Researcher: How can a small helical binder grip a surface where greasy side chains lie among charged ones, and burying the first risks stripping water from the second? That is the problem on this YecA family protein from Cellvibrionales.

The target sequence: MAYSTDIVTFDSLQALFLDLNVDVTPSMFHGFVCGLLIRRGIDESQVFRKLEKWLLLSSEQRDILRECLYGYQDVVNNDLRDINYGFHPLLPSDHKPLNAKLNELANWCKHFLSGLTEIWDSQFETTEDTVEALKDLVEVTNVSLDTEVGGEGDFEYLLEHVRILVQVIYSDLHQSD

The starting 71-residue minibinder: MDEEDEDEDRDEAVEEAIEILEELLRRGGLSPEARRLIESAIEELEENEGISPNQALIIAIQVVVAYMNLR

Here is the predicted structure of the unmutated complex.
Amino acid sequence: MAYSTDIVTFDSLQALFLDLNVDVTPSMFHGFVCGLLIRRGIDESQVFRKLEKWLLLSSEQRDILRECLYGYQDVVNNDLRDINYGFHPLLPSDHKPLNAKLNELANWCKHFLSGLTEIWDSQFETTEDTVEALKDLVEVTNVSLDTEVGGEGDFEYLLEHVRILVQVIYSDLHQSD
Amino acid sequence: MDEEDEDEDRDEAVEEAIEILEELLRRGGLSPEARRLIESAIEELEENEGISPNQALIIAIQVVVAYMNLR
């Protein structure tokens, strides 16, 4: 059974991480998990070992997170597979300030790339589309440092772009089964 | 055209990896530490003739991630 919708929202995860004294935002966390899930067949134990290492979890923090996030990986993986492009990075709610949303989008992209590097396989068949998608994601990670991004329309464009890039990468890297 | 095609693919992959890193340099605002990290990675990619296309790409991405942690 998947976790409740409360635990998969930005605010619910943020509250969980605060209660556990784990220093991560929900965007960072979701991005990292998405990056790990690019690897076909990664199991929940492998995902949690990488989370423990990344977040420097104590045994107690690890045990609590495993219980609270039981099935979370399946929810995220189903979102990534959505052929109707239902996937969305987990970000602060739309009414939050623009700079907060841009910062967490950049954080999401940075941690997606970090998770991807943790599971990078020499057997991946990288296409030109995947290379270009990765280059574009790197550019998005720099956006919060760039004072030229001007408005909510630019944020929505970047968000839609990231959604497409992630789907390209996911689709390409699962073709090599 | 089998061996030459593979060499061109490797060279192209290395060039793409370097382009990722050079984009960071072009943006500016880098600490001296971050700049040295990125420049060292570019030098490694240029000098390592045995690097595979996938390894070149992952080195670039790993350096990007490390740079973002330095802020």

Modeller: Every structure and binding effect here is computed, not measured. Each mutant is compared with the template, the best design so far.

Researcher: The binder's Ile20, in helix 1, lies against target Lys135 and Val138, while its Arg71 has no lasting contact. What would you expect from tyrosine in place of Ile20 and serine in place of Arg71?

Modeller: Essentially no predicted change, so the template stays. Tyrosine keeps only the Val138 contact and serine makes none. The ring seems tolerated without adding anything.

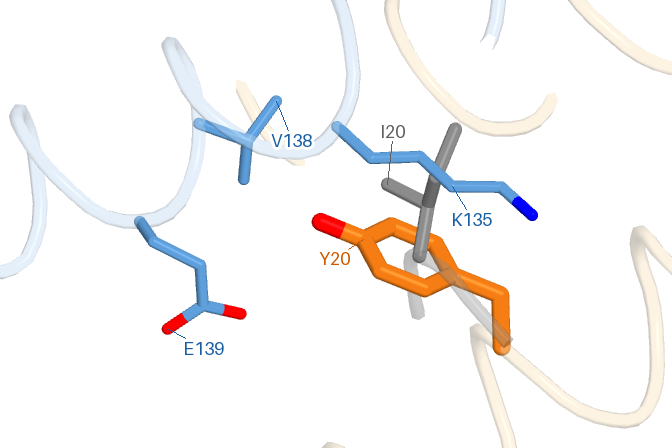
Tyrosine in place of Ile20 near target Lys135, Val138 and Glu139, with the old side chain gray, the new orange and target residues blue. Here and below, any dashes link polar atoms that lie close in one sampled model; a bond that most other predictions lack is treated as absent in the text.

Researcher: Does asparagine in place of that same Ile20 gain or lose affinity?

Modeller: It loses predicted affinity, and its placement is uncertain. A small polar amide probably covers the target's valine and lysine stem poorly.

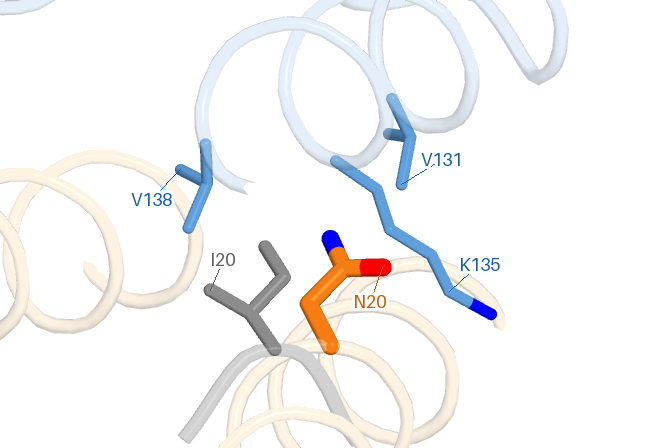
Asparagine in place of Ile20, with target Val131, Lys135 and Val138.

Researcher: Binder Gln62, in helix 3, rests on target Thr117. True or false: serine in its place weakens binding.

Modeller: False; it is predicted to bind about as well, and the template stands. Serine only grazes Thr117, suggesting that this contact matters little.

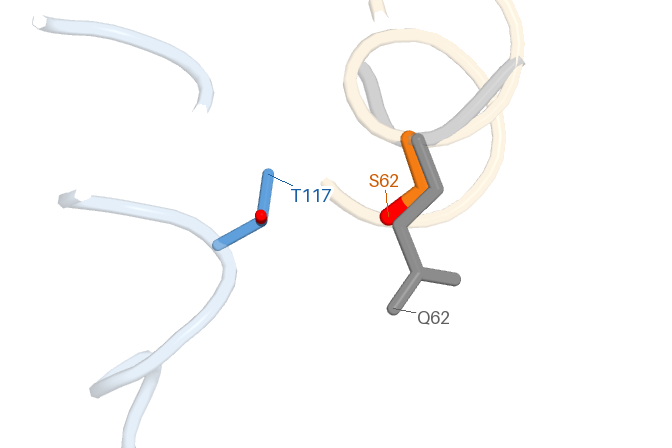
Serine in place of Gln62, with target Thr117.

Researcher: In helix 3, Asn54 hydrogen-bonds to target Thr126 and the backbone of Ser122 and Phe124, and Leu57 meets target Trp120 and Leu134. What about tyrosine in place of Asn54 with phenylalanine in place of Leu57?

Modeller: A predicted decline, with no reliable pose. Lost hydrogen bonds or crowding by the rings could be responsible, but the substitutions cannot be separated.

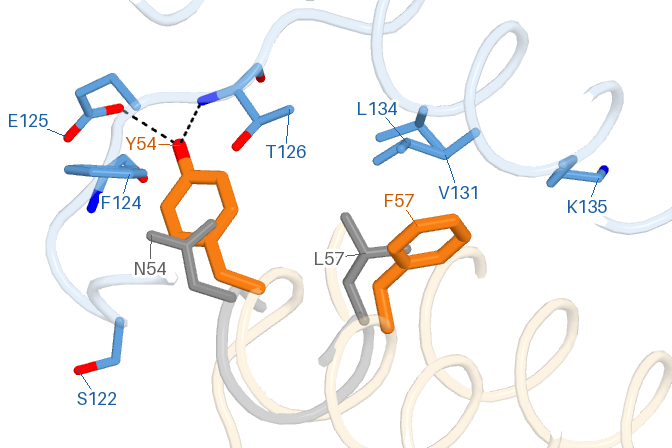
Tyrosine in place of Asn54 and phenylalanine in place of Leu57, with target Ser122, Phe124, Thr126 and Leu134.

Researcher: Further along, Val65 touches target Leu113 and Ser114. Is affinity gained or lost with alanine in its place?

Modeller: Lost, by prediction, and the pose is doubtful. A lone methyl group may be too short to cover that patch.

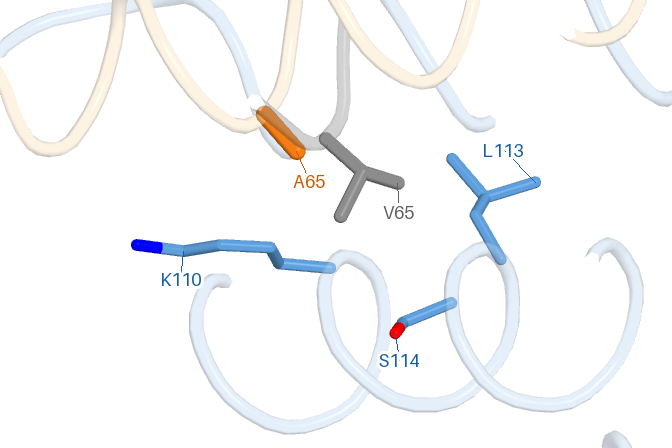
Alanine in place of Val65, with target Lys110, Leu113 and Ser114.

Researcher: Ile61, midway along helix 3, contacts target Leu113, Thr117 and Leu134. True or false: leucine in its place binds less well.

Modeller: False; predicted binding improves, making this the template. Leucine keeps Leu134 and trades the others for target Trp120, perhaps because branching farther from the backbone fits better. Binder Asn54 rearranges its hydrogen bonds to include Trp120, and binder Glu19 forms a salt bridge with target Lys135.

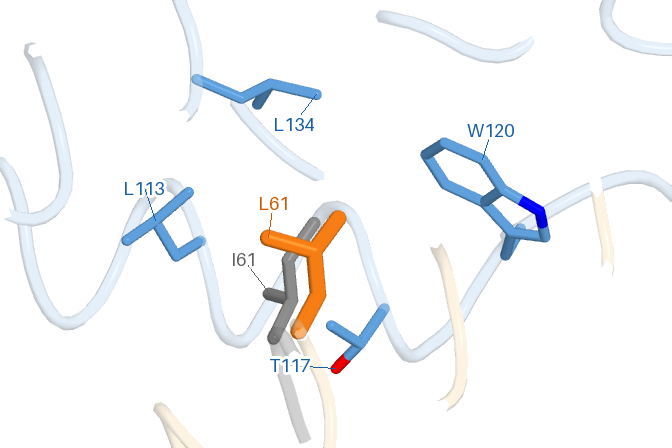
Leucine in place of Ile61, with target Leu113, Thr117, Trp120 and Leu134.

Researcher: In helix 1, Glu16 touches target Val131 and pairs with Lys135. The binder's loop residue Arg27 pairs with target Glu139 and touches Asn142. What follows from methionine in place of Glu16 and tyrosine in place of Arg27?

Modeller: A predicted improvement, and both enter the template. Methionine stays on Val131 and tyrosine on Asn142, though both salt bridges go. Uncharged packing may outweigh exposed ion pairs, but neither substitution can be credited alone.

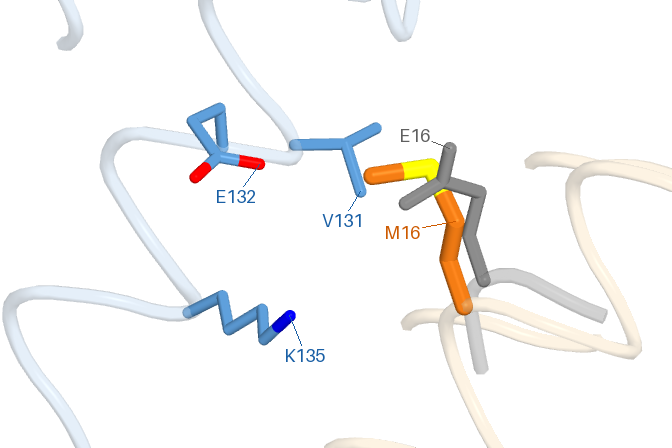
Methionine in place of Glu16, with target Val131, Glu132 and Lys135.

Researcher: Leu61 now sits against target Trp120 and Leu134. Does glutamate in its place gain or lose affinity?

Modeller: It loses a great deal of predicted affinity, with no dependable pose. Burying a carboxylate among nonpolar side chains is probably too costly.

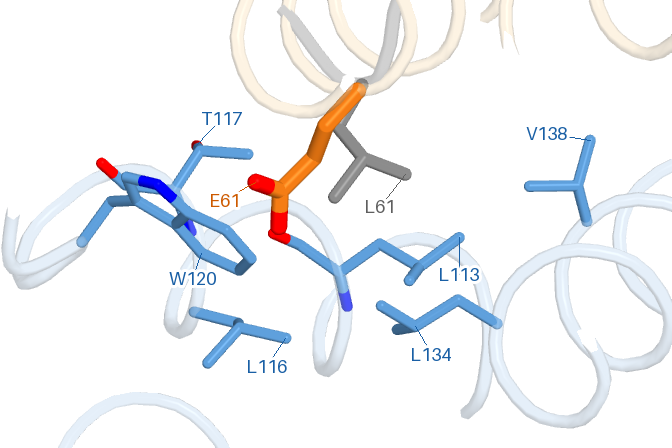
Glutamate in place of Leu61, laid onto the template's pose, with target Leu113, Trp120, Leu134 and Val138.

Researcher: Leu24, in helix 1, just brushes target Val138 and Asn142. True or false: histidine in its place weakens binding.

Modeller: True, in the prediction, although histidine hydrogen-bonds to Asn142. Binder Asp9 also comes near the like-charged target Glu128. The new bond may not repay the cost of shedding water, but the contacts leave the cause unsettled.

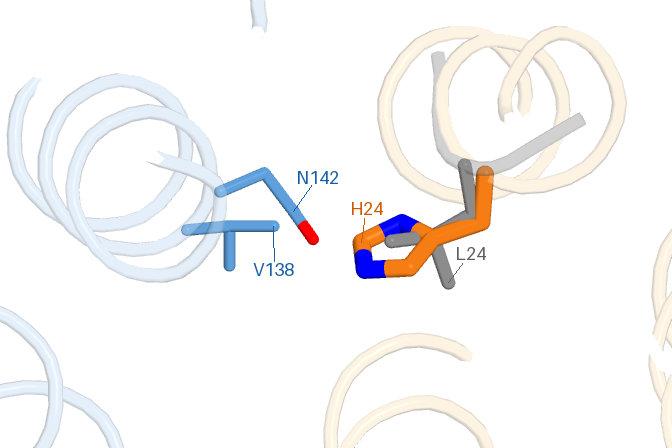
Histidine in place of Leu24, with target Val138 and Asn142.

Researcher: Ile58, in helix 3, leans on target Thr117 and Trp120. What do you anticipate from valine in its place?

Modeller: A steep predicted decline, and an uncertain pose. Valine is only one carbon smaller, so reaching those residues seems to matter greatly.

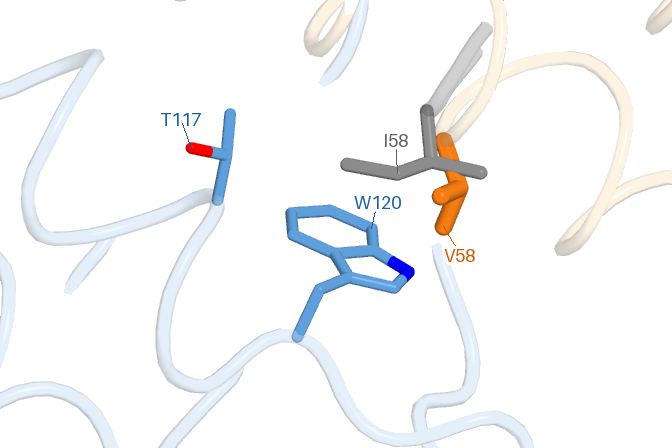
Valine in place of Ile58, with target Thr117 and Trp120.

Researcher: And does threonine in place of Ile58 gain or lose?

Modeller: It loses heavily in predicted affinity, again without a trustworthy pose. Threonine is polar, but it is also valine's size, so shortness may be explanation enough.

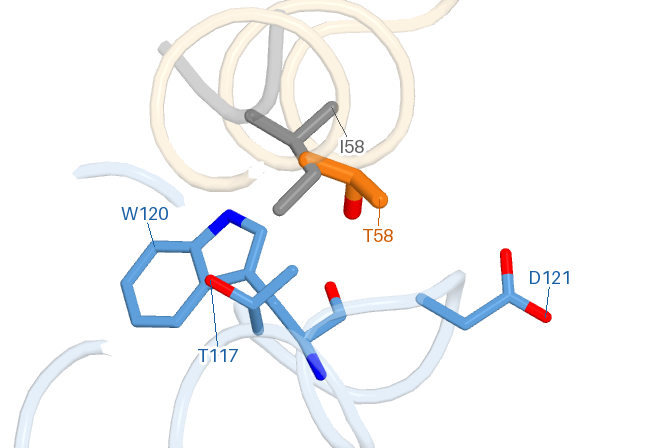
Threonine in place of Ile58, with target Thr117, Trp120 and Asp121.

Researcher: Leu57 now contacts target Trp120, Thr126, Val131 and Leu134, and Met68, late in helix 3, contacts target Lys110. True or false: asparagine in place of Leu57 with valine in place of Met68 weakens binding.

Modeller: True; predicted binding is far weaker and the placement unclear. Either an amide in a greasy pocket or the shorter reach at 68 could explain it.

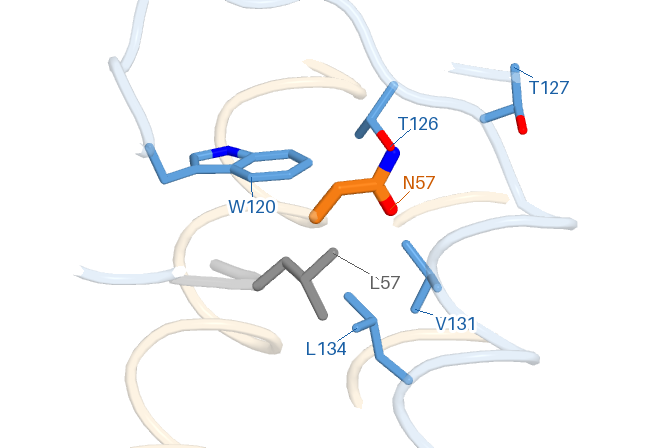
Asparagine in place of Leu57, with target Trp120, Thr126, Val131 and Leu134.

Researcher: Glu23, in helix 1, sits near the like-charged target Glu139. What should come of aspartate in place of Glu23, with glutamine in place of that same Leu57?

Modeller: A large predicted decline, with no convincing pose. Aspartate keeps the negative charge, so I suspect the polar residue at 57, though this pair cannot prove it.

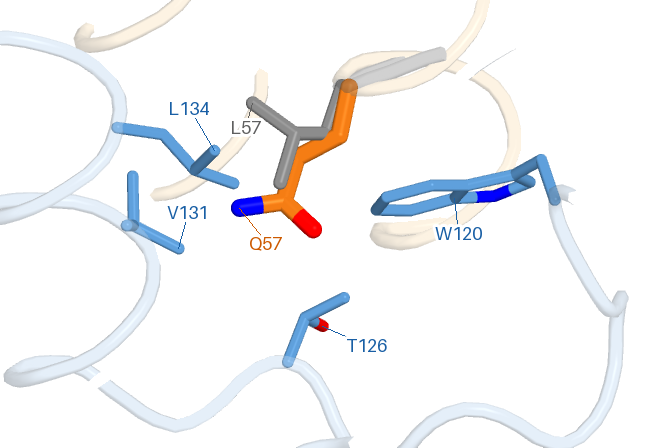
Glutamine in place of Leu57, laid onto the template's pose, with target Trp120, Thr126, Val131 and Leu134.

Researcher: Ala13, in helix 1, makes no consistent target contact. Does leucine in its place gain or lose affinity?

Modeller: It gains a lot of predicted affinity and becomes the template. Leucine reaches target Glu128, and the backbone of binder Asn54 gains a hydrogen bond to target Thr126. The longer side chain probably extends the interface over the glutamate's nonpolar stem.

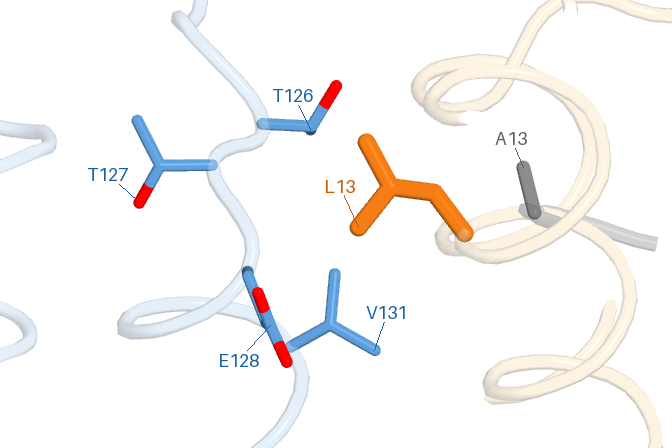
Leucine in place of Ala13, with target Thr126, Thr127, Glu128 and Val131.

Researcher: Ile20 still lies on target Lys135 and Val138. True or false: proline in its place binds less well.

Modeller: True, by prediction. Proline keeps both contacts, so they do not explain the loss. Lacking a backbone amide hydrogen, it may strain helix 1.

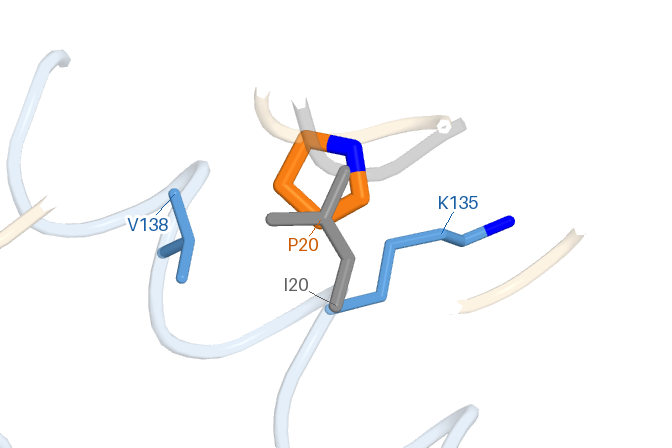
Proline in place of Ile20, with target Lys135 and Val138.

Researcher: Ile58 still meets target Thr117 and Trp120, while Asn69, ending helix 3, has no stable contact. What would you expect from phenylalanine in place of Ile58 and aspartate in place of Asn69?

Modeller: Essentially no predicted change, so neither is kept. Phenylalanine holds both contacts and aspartate forms a salt bridge with target Lys110. Position 58 seems to accept extra bulk, although the two effects could be cancelling.

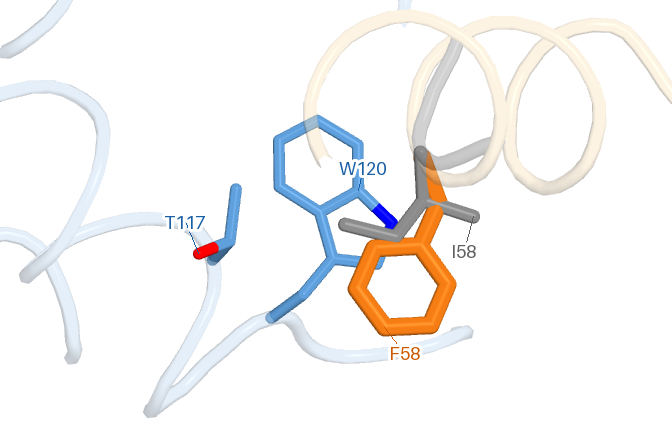
Phenylalanine in place of Ile58, with target Thr117 and Trp120.

Researcher: With Val65 on target Leu113 and Ser114, does isoleucine in its place gain or lose affinity?

Modeller: Neither; predicted affinity is conserved and valine stays. Isoleucine touches the same residues, and new hydrogen bonds from the binder's tail bring no clear benefit. Valine apparently covers enough.

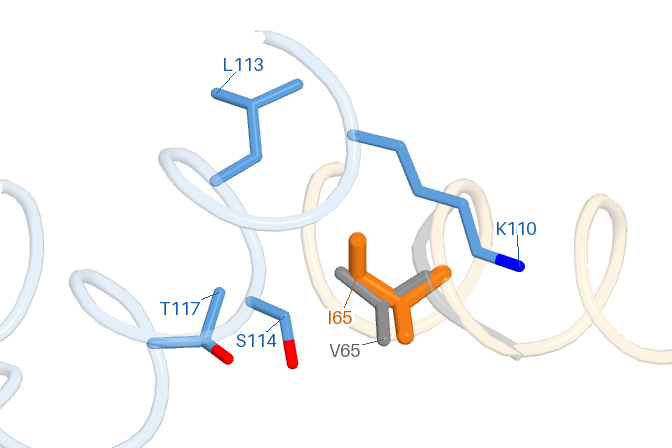
Isoleucine in place of Val65, with target Lys110, Leu113, Ser114 and Thr117.

Researcher: Met68 now spans target Lys110 and Thr141. True or false: alanine in its place weakens binding.

Modeller: True; predicted binding falls sharply. Alanine still touches Lys110 but misses Thr141, and binder Asn54 loses its backbone hydrogen bond to target Thr126. Methionine's length probably anchors this end of the helix.

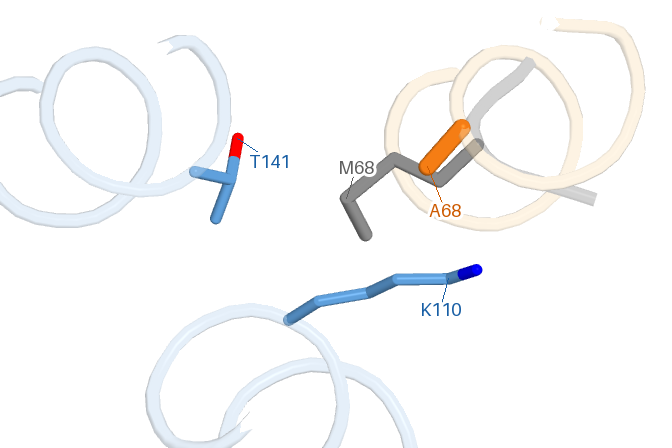
Alanine in place of Met68, with target Lys110 and Thr141.

Researcher: Which design comes out best overall?

Modeller: The one with leucine in place of Ala13, methionine in place of Glu16, tyrosine in place of Arg27 and leucine in place of Ile61. It is predicted to bind far better than the start, with a confidently modelled interface.

Its sequence: MDEEDEDEDRDELVEMAIEILEELLRYGGLSPEARRLIESAIEELEENEGISPNQALIIALQVVVAYMNLR

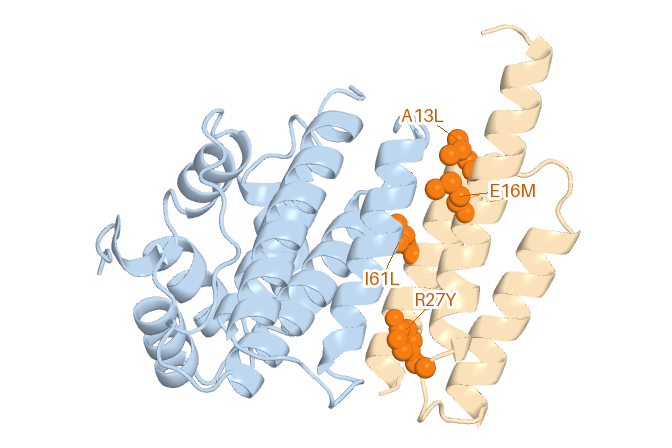
The final complex, target pale blue and binder pale orange, with side chains that differ from the start as orange spheres.

Researcher: So what does this target want from a binder?

Modeller: The predictions favor a nonpolar face on helix 3. Leucines at 57 and 61 meet target Trp120 and Leu134, position 58 needs at least isoleucine's bulk, valine or isoleucine at 65 covers target Leu113, and a long methionine at 68 reaches target Lys110 and Thr141. Asn54 supplies hydrogen bonds to the target's loop. On helix 1, they favor leucine at 13 against target Glu128 and a sizeable hydrophobic residue at 20, along with the pairing of methionine at 16 and tyrosine at 27.

They disfavor shortening 58, 65 or 68, charge at 61, asparagine or proline at 20, histidine at 24 and probably polar residues at 57. An added hydrogen bond or salt bridge does not by itself promise better predicted binding.